Q: The target is a TusA-related sulfurtransferase from Candidatus Planktophila limnetica.

Target sequence: MKEIDARGLRCPQPIIELSKEVTFMQAGDQVMLHSDDPATEPDLVAWSRMTGNVFDKKSKDLFVITKLSER

Starting nanobody, numbered sequentially like the target: EVQLAESGGGLVEPGGSLRLSCAASGRISDFDILGWGRQAPGKQRELVATIFSDGTTMYVDSVKGRFTISRDNAKNTVYLQMNSLKPEDTAVYYCNAARFRSGEPPTESWGQGTQVTVSS

Backbone model:
Amino acid sequence: MKEIDARGLRCPQPIIELSKEVTFMQAGDQVMLHSDDPATEPDLVAWSRMTGNVFDKKSKDLFVITKLSER
Amino acid sequence: EVQLAESGGGLVEPGGSLRLSCAASGRISDFDILGWGRQAPGKQRELVATIFSDGTTMYVDSVKGRFTISRDNAKNTVYLQMNSLKPEDTAVYYCNAARFRSGEPPTESWGQGTQVTVSS
């Protein structure tokens, strides 16, 4: 599982880094996102709605994103 | 909400070229992610090319070396140059734009699409 260390980055940068890794991954692939920006979770909610990918918050600064196909 | 309007589609022979344009109602320099997706008959829509605000471009493997995404901020337009077209590139092509700002709802839009048909 790939990991993205976006700690220290601020909106929109964690989402941009995530998008660069996820956009052309295969369906079912996962990535960990490390981010300490309070904006990241609200941005992920919207990003998930737009892209069809899903995320699960594992801790304050850790998210697991799953690529779902079909976006 | 931004409005996106694609143009430039058409019928082309294999090996031919087309240039798609996407006109935006707002400033494209305000968007973090711009891109093109396509949907072939009976298939799900797939992203094929993406350009980020820092100028980085990414492509799905099936179009690398053949398609080029670009933008002209002064004209508020995103382009997709498609060369060496194949019948499997036949699809409706959609423009996409997304913007994220702290404390604001994100904005994401797709256009209505333009048909590209590559004859066999």

A: All structures and binding effects here are computed, and none of these binders has been made or tested.

Q: The first mutant combines Asp32Tyr and Glu108Leu. What do the original residues touch?

A: Asp32, in CDR1, rests on target Pro12 and Ile16. Glu108, in CDR3, lies against target Met50 and forms a salt bridge with Arg71. Predicted affinity decreases, and no reliable pose emerges. Added bulk at 32 or lost charge at 108 could be responsible.

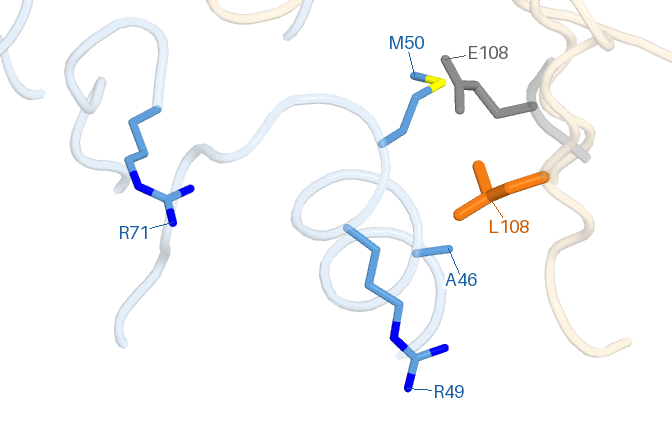
Glu108Leu near target Met50 and Arg71, with the old side chain gray, the new one orange and target residues blue. These views use one predicted model apiece and draw its polar contacts as dashes; the description keeps to bonds found in a majority of the models.

Q: What about Asp54Glu with Phe100Tyr?

A: Asp54, in CDR2, pairs with target Lys20, while Phe100, in CDR3, contacts target Pro12, Ile15, Asp43 and Trp47. The calculation strongly disfavors this mutant and leaves its placement uncertain. A longer acid may fit poorly, or a hydroxyl may be unwelcome in a largely nonpolar patch.

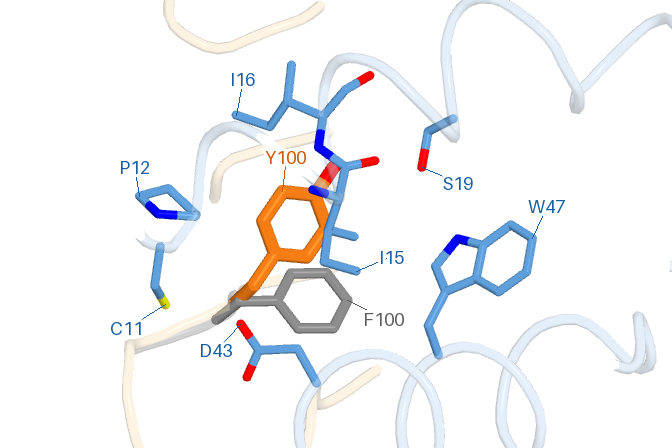
Phe100Tyr, overlaid on the earlier pose, near target Pro12, Ile15 and Trp47.

Q: And Asp32Asn with Asp54Met?

A: These neutralize the acids beside target Pro12 and Ile16 and opposite target Lys20, respectively. The mutant is predicted to bind much more weakly, with no dependable pose. Methionine cannot form the salt bridge, which may matter, although position 32 changes too.

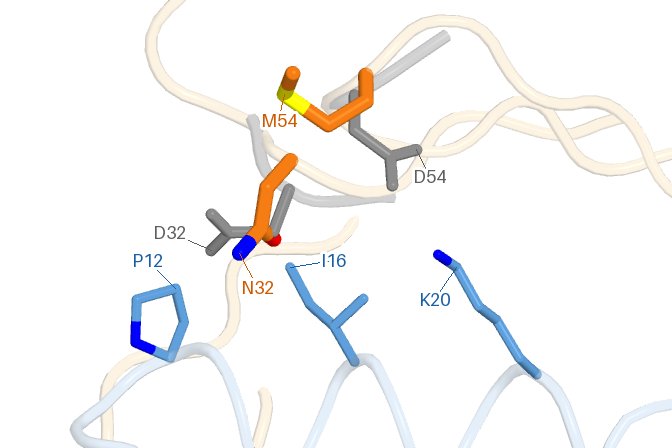
Asp32Asn and Asp54Met, overlaid on the earlier pose, near target Pro12, Ile16 and Lys20.

Q: How does Thr56Asn with Glu108Ile fare?

A: Thr56, in CDR2, leans on target Lys20, and Glu108 reaches target Met50 and Arg71. Predicted affinity is about unchanged, so the starting design remains the running best. Asn56 still touches Lys20, and Ile108 contacts Ala46 and Met50. Nonpolar packing may compensate for the lost salt bridge.

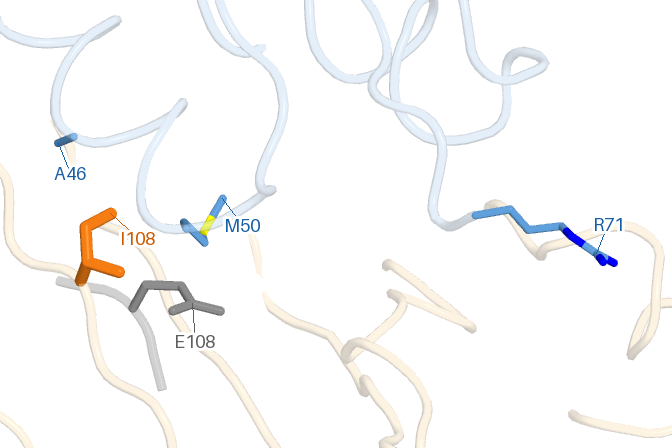
Glu108Ile beside target Ala46, Met50 and Arg71.

Q: What happens with Asp54Asn and Glu108Asn?

A: Amides replace the acids that pair with target Lys20 and Arg71. Predicted affinity decreases sharply, and the pose is unresolved. Since the previous mutant tolerates losing the charge at 108, suspicion falls on 54, though asparagine may also pack less well than isoleucine at 108.

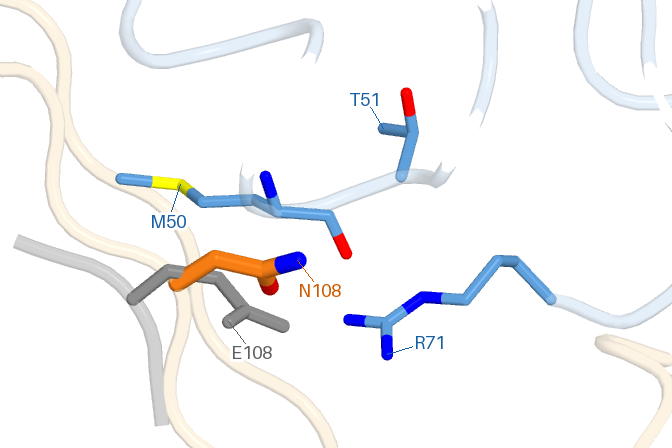
Glu108Asn, overlaid on the earlier pose, near target Met50 and Arg71.

Q: Next are Tyr59Trp and Ser102Leu. Where do they sit?

A: Tyr59, in CDR2, grazes target Phe24, and Ser102, in CDR3, sits against target Cys11. This mutant is predicted to bind more weakly. Both side chains grow, so crowding is possible, but there is no trustworthy pose to show it.

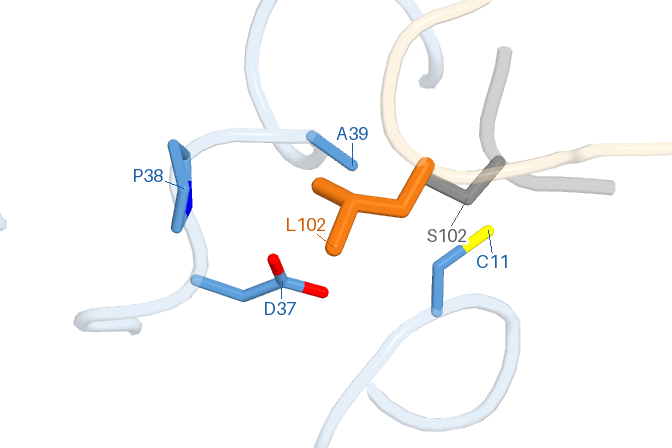
Ser102Leu near target Cys11, Asp37 and Ala39.

Q: What does Met58Arg with Thr107Ser do?

A: Met58, in CDR2, lies across target Lys20 and Phe24, while Thr107, in CDR3, has no lasting target contact. Predicted affinity increases greatly, making this the running best. Arg58 keeps both contacts, hydrogen-bonds to the Lys20 backbone and forms a salt bridge with target Glu21. Binder Thr50 also gains contact with Phe24, while Phe100 leaves target Asp43. Arginine's long stem and charged tip plausibly explain the gain, but Ser107, still without steady contact, could help indirectly.

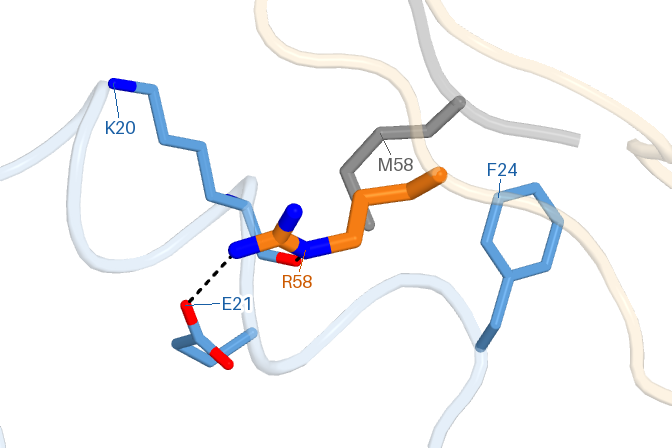
Met58Arg with target Lys20, Glu21 and Phe24.

Q: On that background, what about Phe52Glu and Tyr59Arg?

A: Phe52, in CDR2, covers Ile16, Ser19 and Lys20 on a target helix, and Tyr59 only brushes target Phe24. The pair is heavily disfavored by the calculation. Glu52 pairs with Lys20 but loses Ile16 and Ser19, while binder Asp54 and Thr56 lose their hold on Lys20. Arg59 remains marginal. The new acid seems to displace an existing salt bridge while sacrificing the ring's packing.

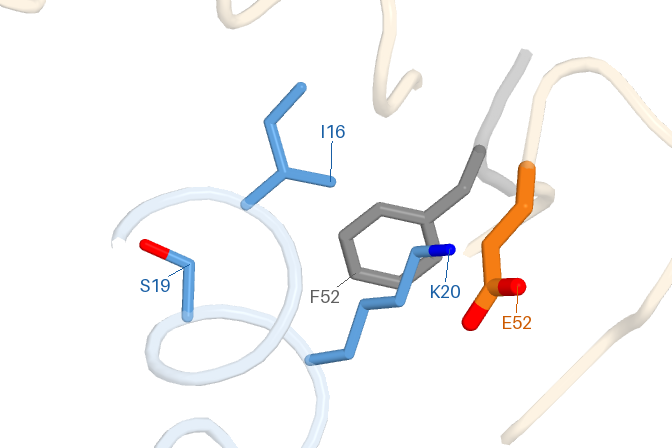
Phe52Glu beside target Ile16, Ser19 and Lys20.

Q: And Thr50Met with Thr56Asp?

A: These CDR2 threonines touch target Phe24 and Lys20, respectively. Predicted affinity decreases steeply. Asp56 gains a salt bridge to Lys20, but Met50 of the binder merely skims target Ser19 and Thr23. Binder Phe52 loses target Ile16, and Arg58 loses target Glu21. The binder appears to shift, at a cost the extra charge pair cannot cover.

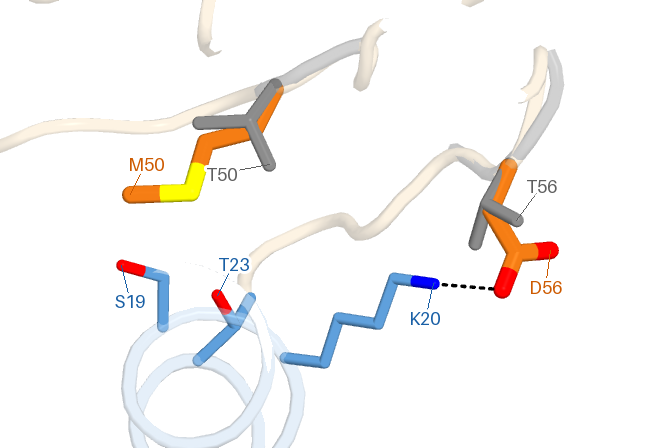
Thr50Met and Thr56Asp near target Ser19, Lys20 and Thr23, with the old binder overlaid on the new pose.

Q: What if Asp32Tyr is paired with Asp54Glu?

A: Asp32 now touches target Ile16, and Asp54 pairs with target Lys20 near the like-charged Glu17. The mutant is predicted to bind far more weakly and has no convincing pose. Glutamate keeps the charge, so reach may matter at 54, but the tyrosine could also be responsible.

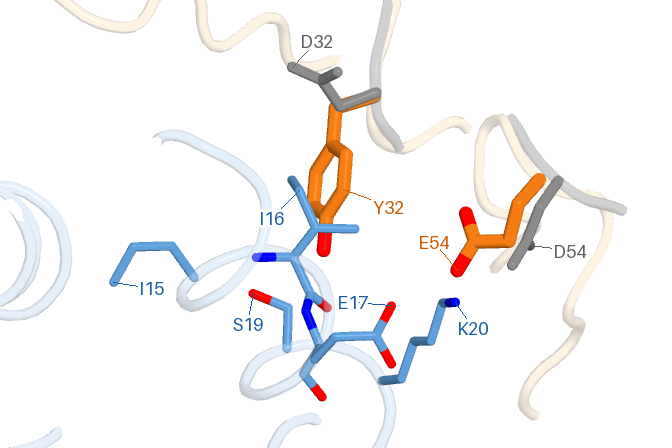
Asp32Tyr and Asp54Glu, overlaid on the earlier pose, near target Ile16, Glu17 and Lys20.

Q: What does Asp54Tyr do alone?

A: It puts an aromatic ring in place of the partner of target Lys20. The calculation strongly disfavors it and settles on no reliable pose. Here position 54 alone is responsible, probably through lost charge, added bulk or both.

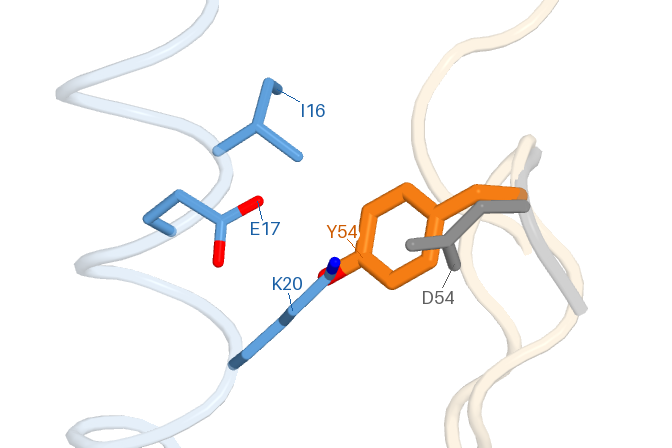
Asp54Tyr, overlaid on the earlier pose, near target Ile16, Glu17 and Lys20.

Q: How about Thr50Asn with Pro106Arg?

A: Thr50 contacts target Phe24, and Pro106, in CDR3, rests on target Ala46. Predicted affinity decreases. Asn50 keeps Phe24, but Arg106 gives up Ala46 and scarcely reaches target Met50. Binder Phe100 also loses target Trp47 and Met50. Proline's rigidity may help hold the loop against this helix.

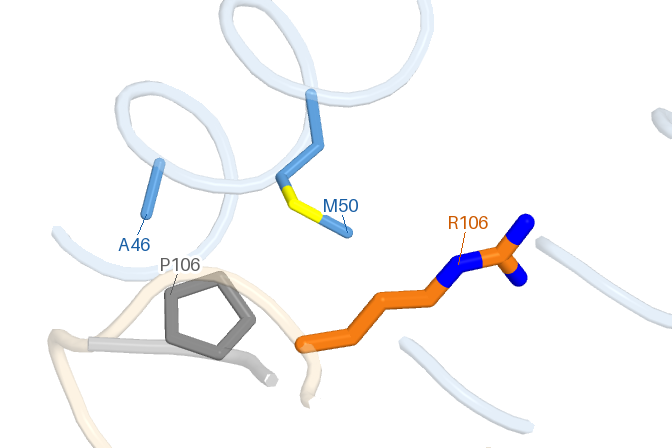
Pro106Arg near target Ala46 and Met50.

Q: And Ser102Asp with Pro106Leu?

A: The original residues touch target Cys11 and Ala46, respectively. This mutant is predicted to bind much more weakly. Asp102 hardly touches Cys11, Leu106 moves to target Met50, and binder Phe100 again loses Trp47 and Met50. That repeated loss supports a structural role for proline, although neither mutant isolates it.

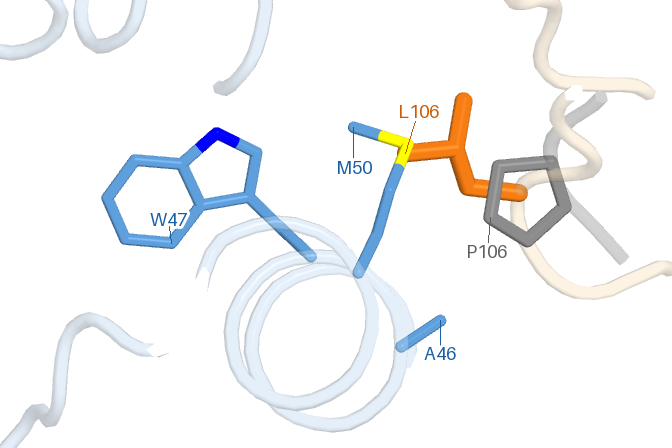
Pro106Leu near target Ala46, Trp47 and Met50.

Q: What comes of Ile33Gln?

A: Ile33, in CDR1, makes only glancing contact with target Ser19. Predicted affinity increases, and the mutant becomes the running best. Gln33 only brushes Ser19 and Thr23, but binder Phe100 gains contact with Ser19, and Ser102 gains a backbone hydrogen bond with target Asp43. The benefit may be indirect, through the seating of CDR3.

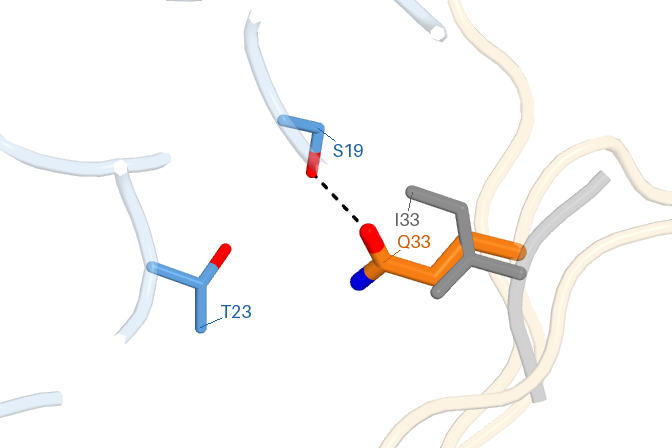
Ile33Gln near target Ser19 and Thr23.

Q: From there, what about Arg58Ile with Phe100Trp?

A: Arg58 engages target Lys20, Glu21 and Phe24, while Phe100 now contacts target Ile15, Ile16, Ser19, Trp47 and Met50. The calculation favors this mutant, which takes over as the running best. Trp100 gives up Ser19 but adds Pro12 and Ala46. Ile58 loses arginine's polar bonds and lies against Lys20, Thr23 and Phe24. Binder Asp54 and Thr56 gain hydrogen bonds to target Gln13 and Lys20, respectively, while Asp32, Leu47 and Thr50 each lose a contact. The larger ring may better fill the space between the helices, but the two substitutions' contributions cannot be separated.

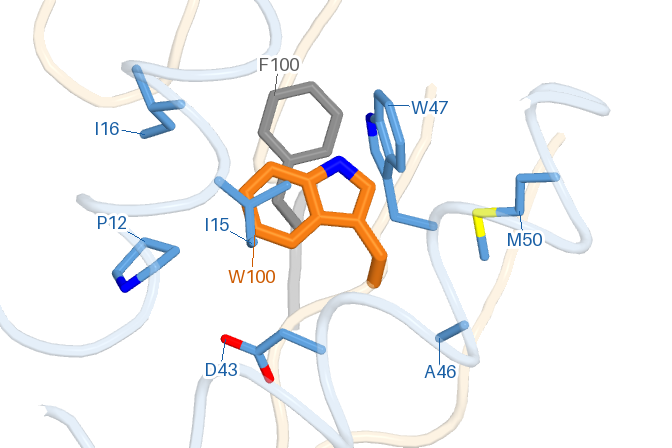
Phe100Trp among target Pro12, Ile15, Ile16, Ala46, Trp47 and Met50.

Q: What is the effect of Arg99Phe?

A: Arg99, in CDR3, has only a slight contact with target Met50. Predicted affinity decreases greatly. Phe99 is just as peripheral, binder Ala98 gains Met50, and Ile58 loses target Lys20. These small changes do not explain so large an effect.

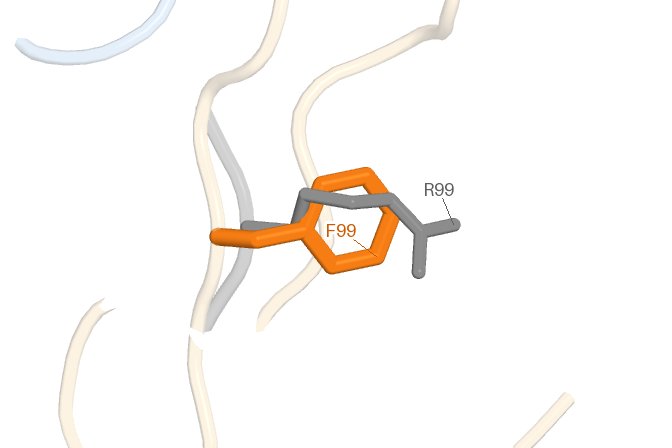
Arg99Phe, with no target residue close enough to be drawn.

Q: And Asp54Thr?

A: Asp54 now touches and hydrogen-bonds to target Gln13 while pairing with Lys20, still near Glu17. The mutant is predicted to bind far more weakly, with no reliable pose. Threonine is small and polar, so the result suggests a need for aspartate's particular charge and shape.

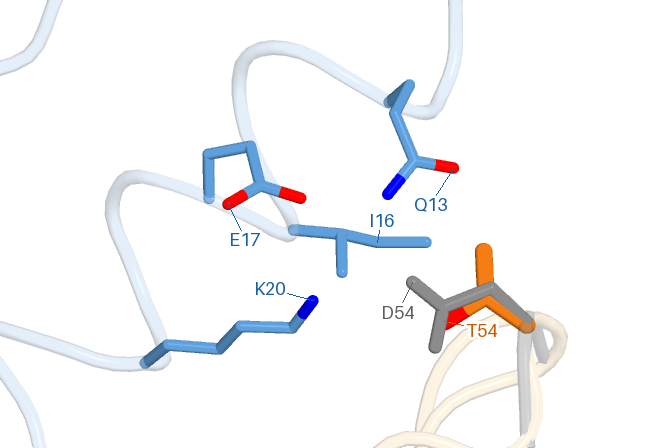
Asp54Thr, overlaid on the earlier pose, near target Gln13, Glu17 and Lys20.

Q: Which design is best overall?

A: The one carrying Ile33Gln, Met58Ile, Phe100Trp and Thr107Ser. It is predicted to bind much more tightly than the starting design, and its modelled interface is confident.

Final sequence: EVQLAESGGGLVEPGGSLRLSCAASGRISDFDQLGWGRQAPGKQRELVATIFSDGTTIYVDSVKGRFTISRDNAKNTVYLQMNSLKPEDTAVYYCNAARWRSGEPPSESWGQGTQVTVSS

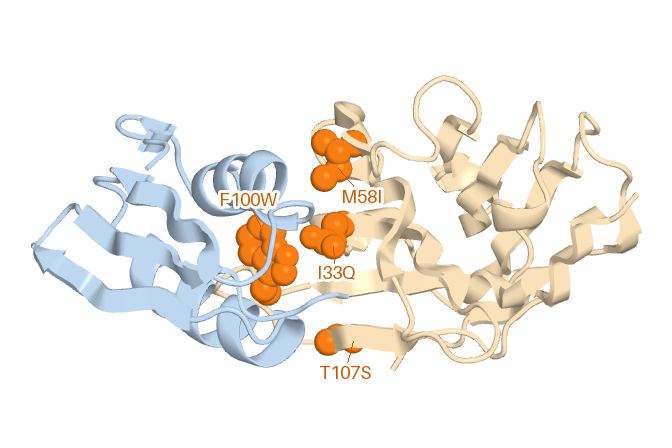
The final complex, with the target pale blue, the binder pale orange and side chains that differ from the start as orange spheres.

Q: What does this target want from a binder?

A: The predictions favor aspartate at binder position 54, facing target Lys20 and Gln13. Every mutant that replaces it, even with glutamate, loses a reliable pose. Around it, Phe52 covers target Ile16, Ser19 and Lys20, and Thr56 hydrogen-bonds to Lys20. Position 58 suits a side chain that can pack on Lys20 and Phe24, as arginine and isoleucine both do. Framework Leu47 and Val60 also contact Phe24.

In CDR3, the predictions favor a large aromatic at 100, with tryptophan spanning the nonpolar patch around target Ile15, Trp47 and Met50. They also favor keeping Arg99, a small Ser102 that hydrogen-bonds to target Asp43, and Pro106 against target Ala46. Glutamine is preferred to isoleucine at 33, while the salt bridge from Glu108 to target Arg71 appears replaceable.

The calculations argue against replacing Asp54 or Arg99 and, less firmly because those substitutions come in pairs, against removing Pro106 or adding acids around target Lys20 at the expense of existing packing.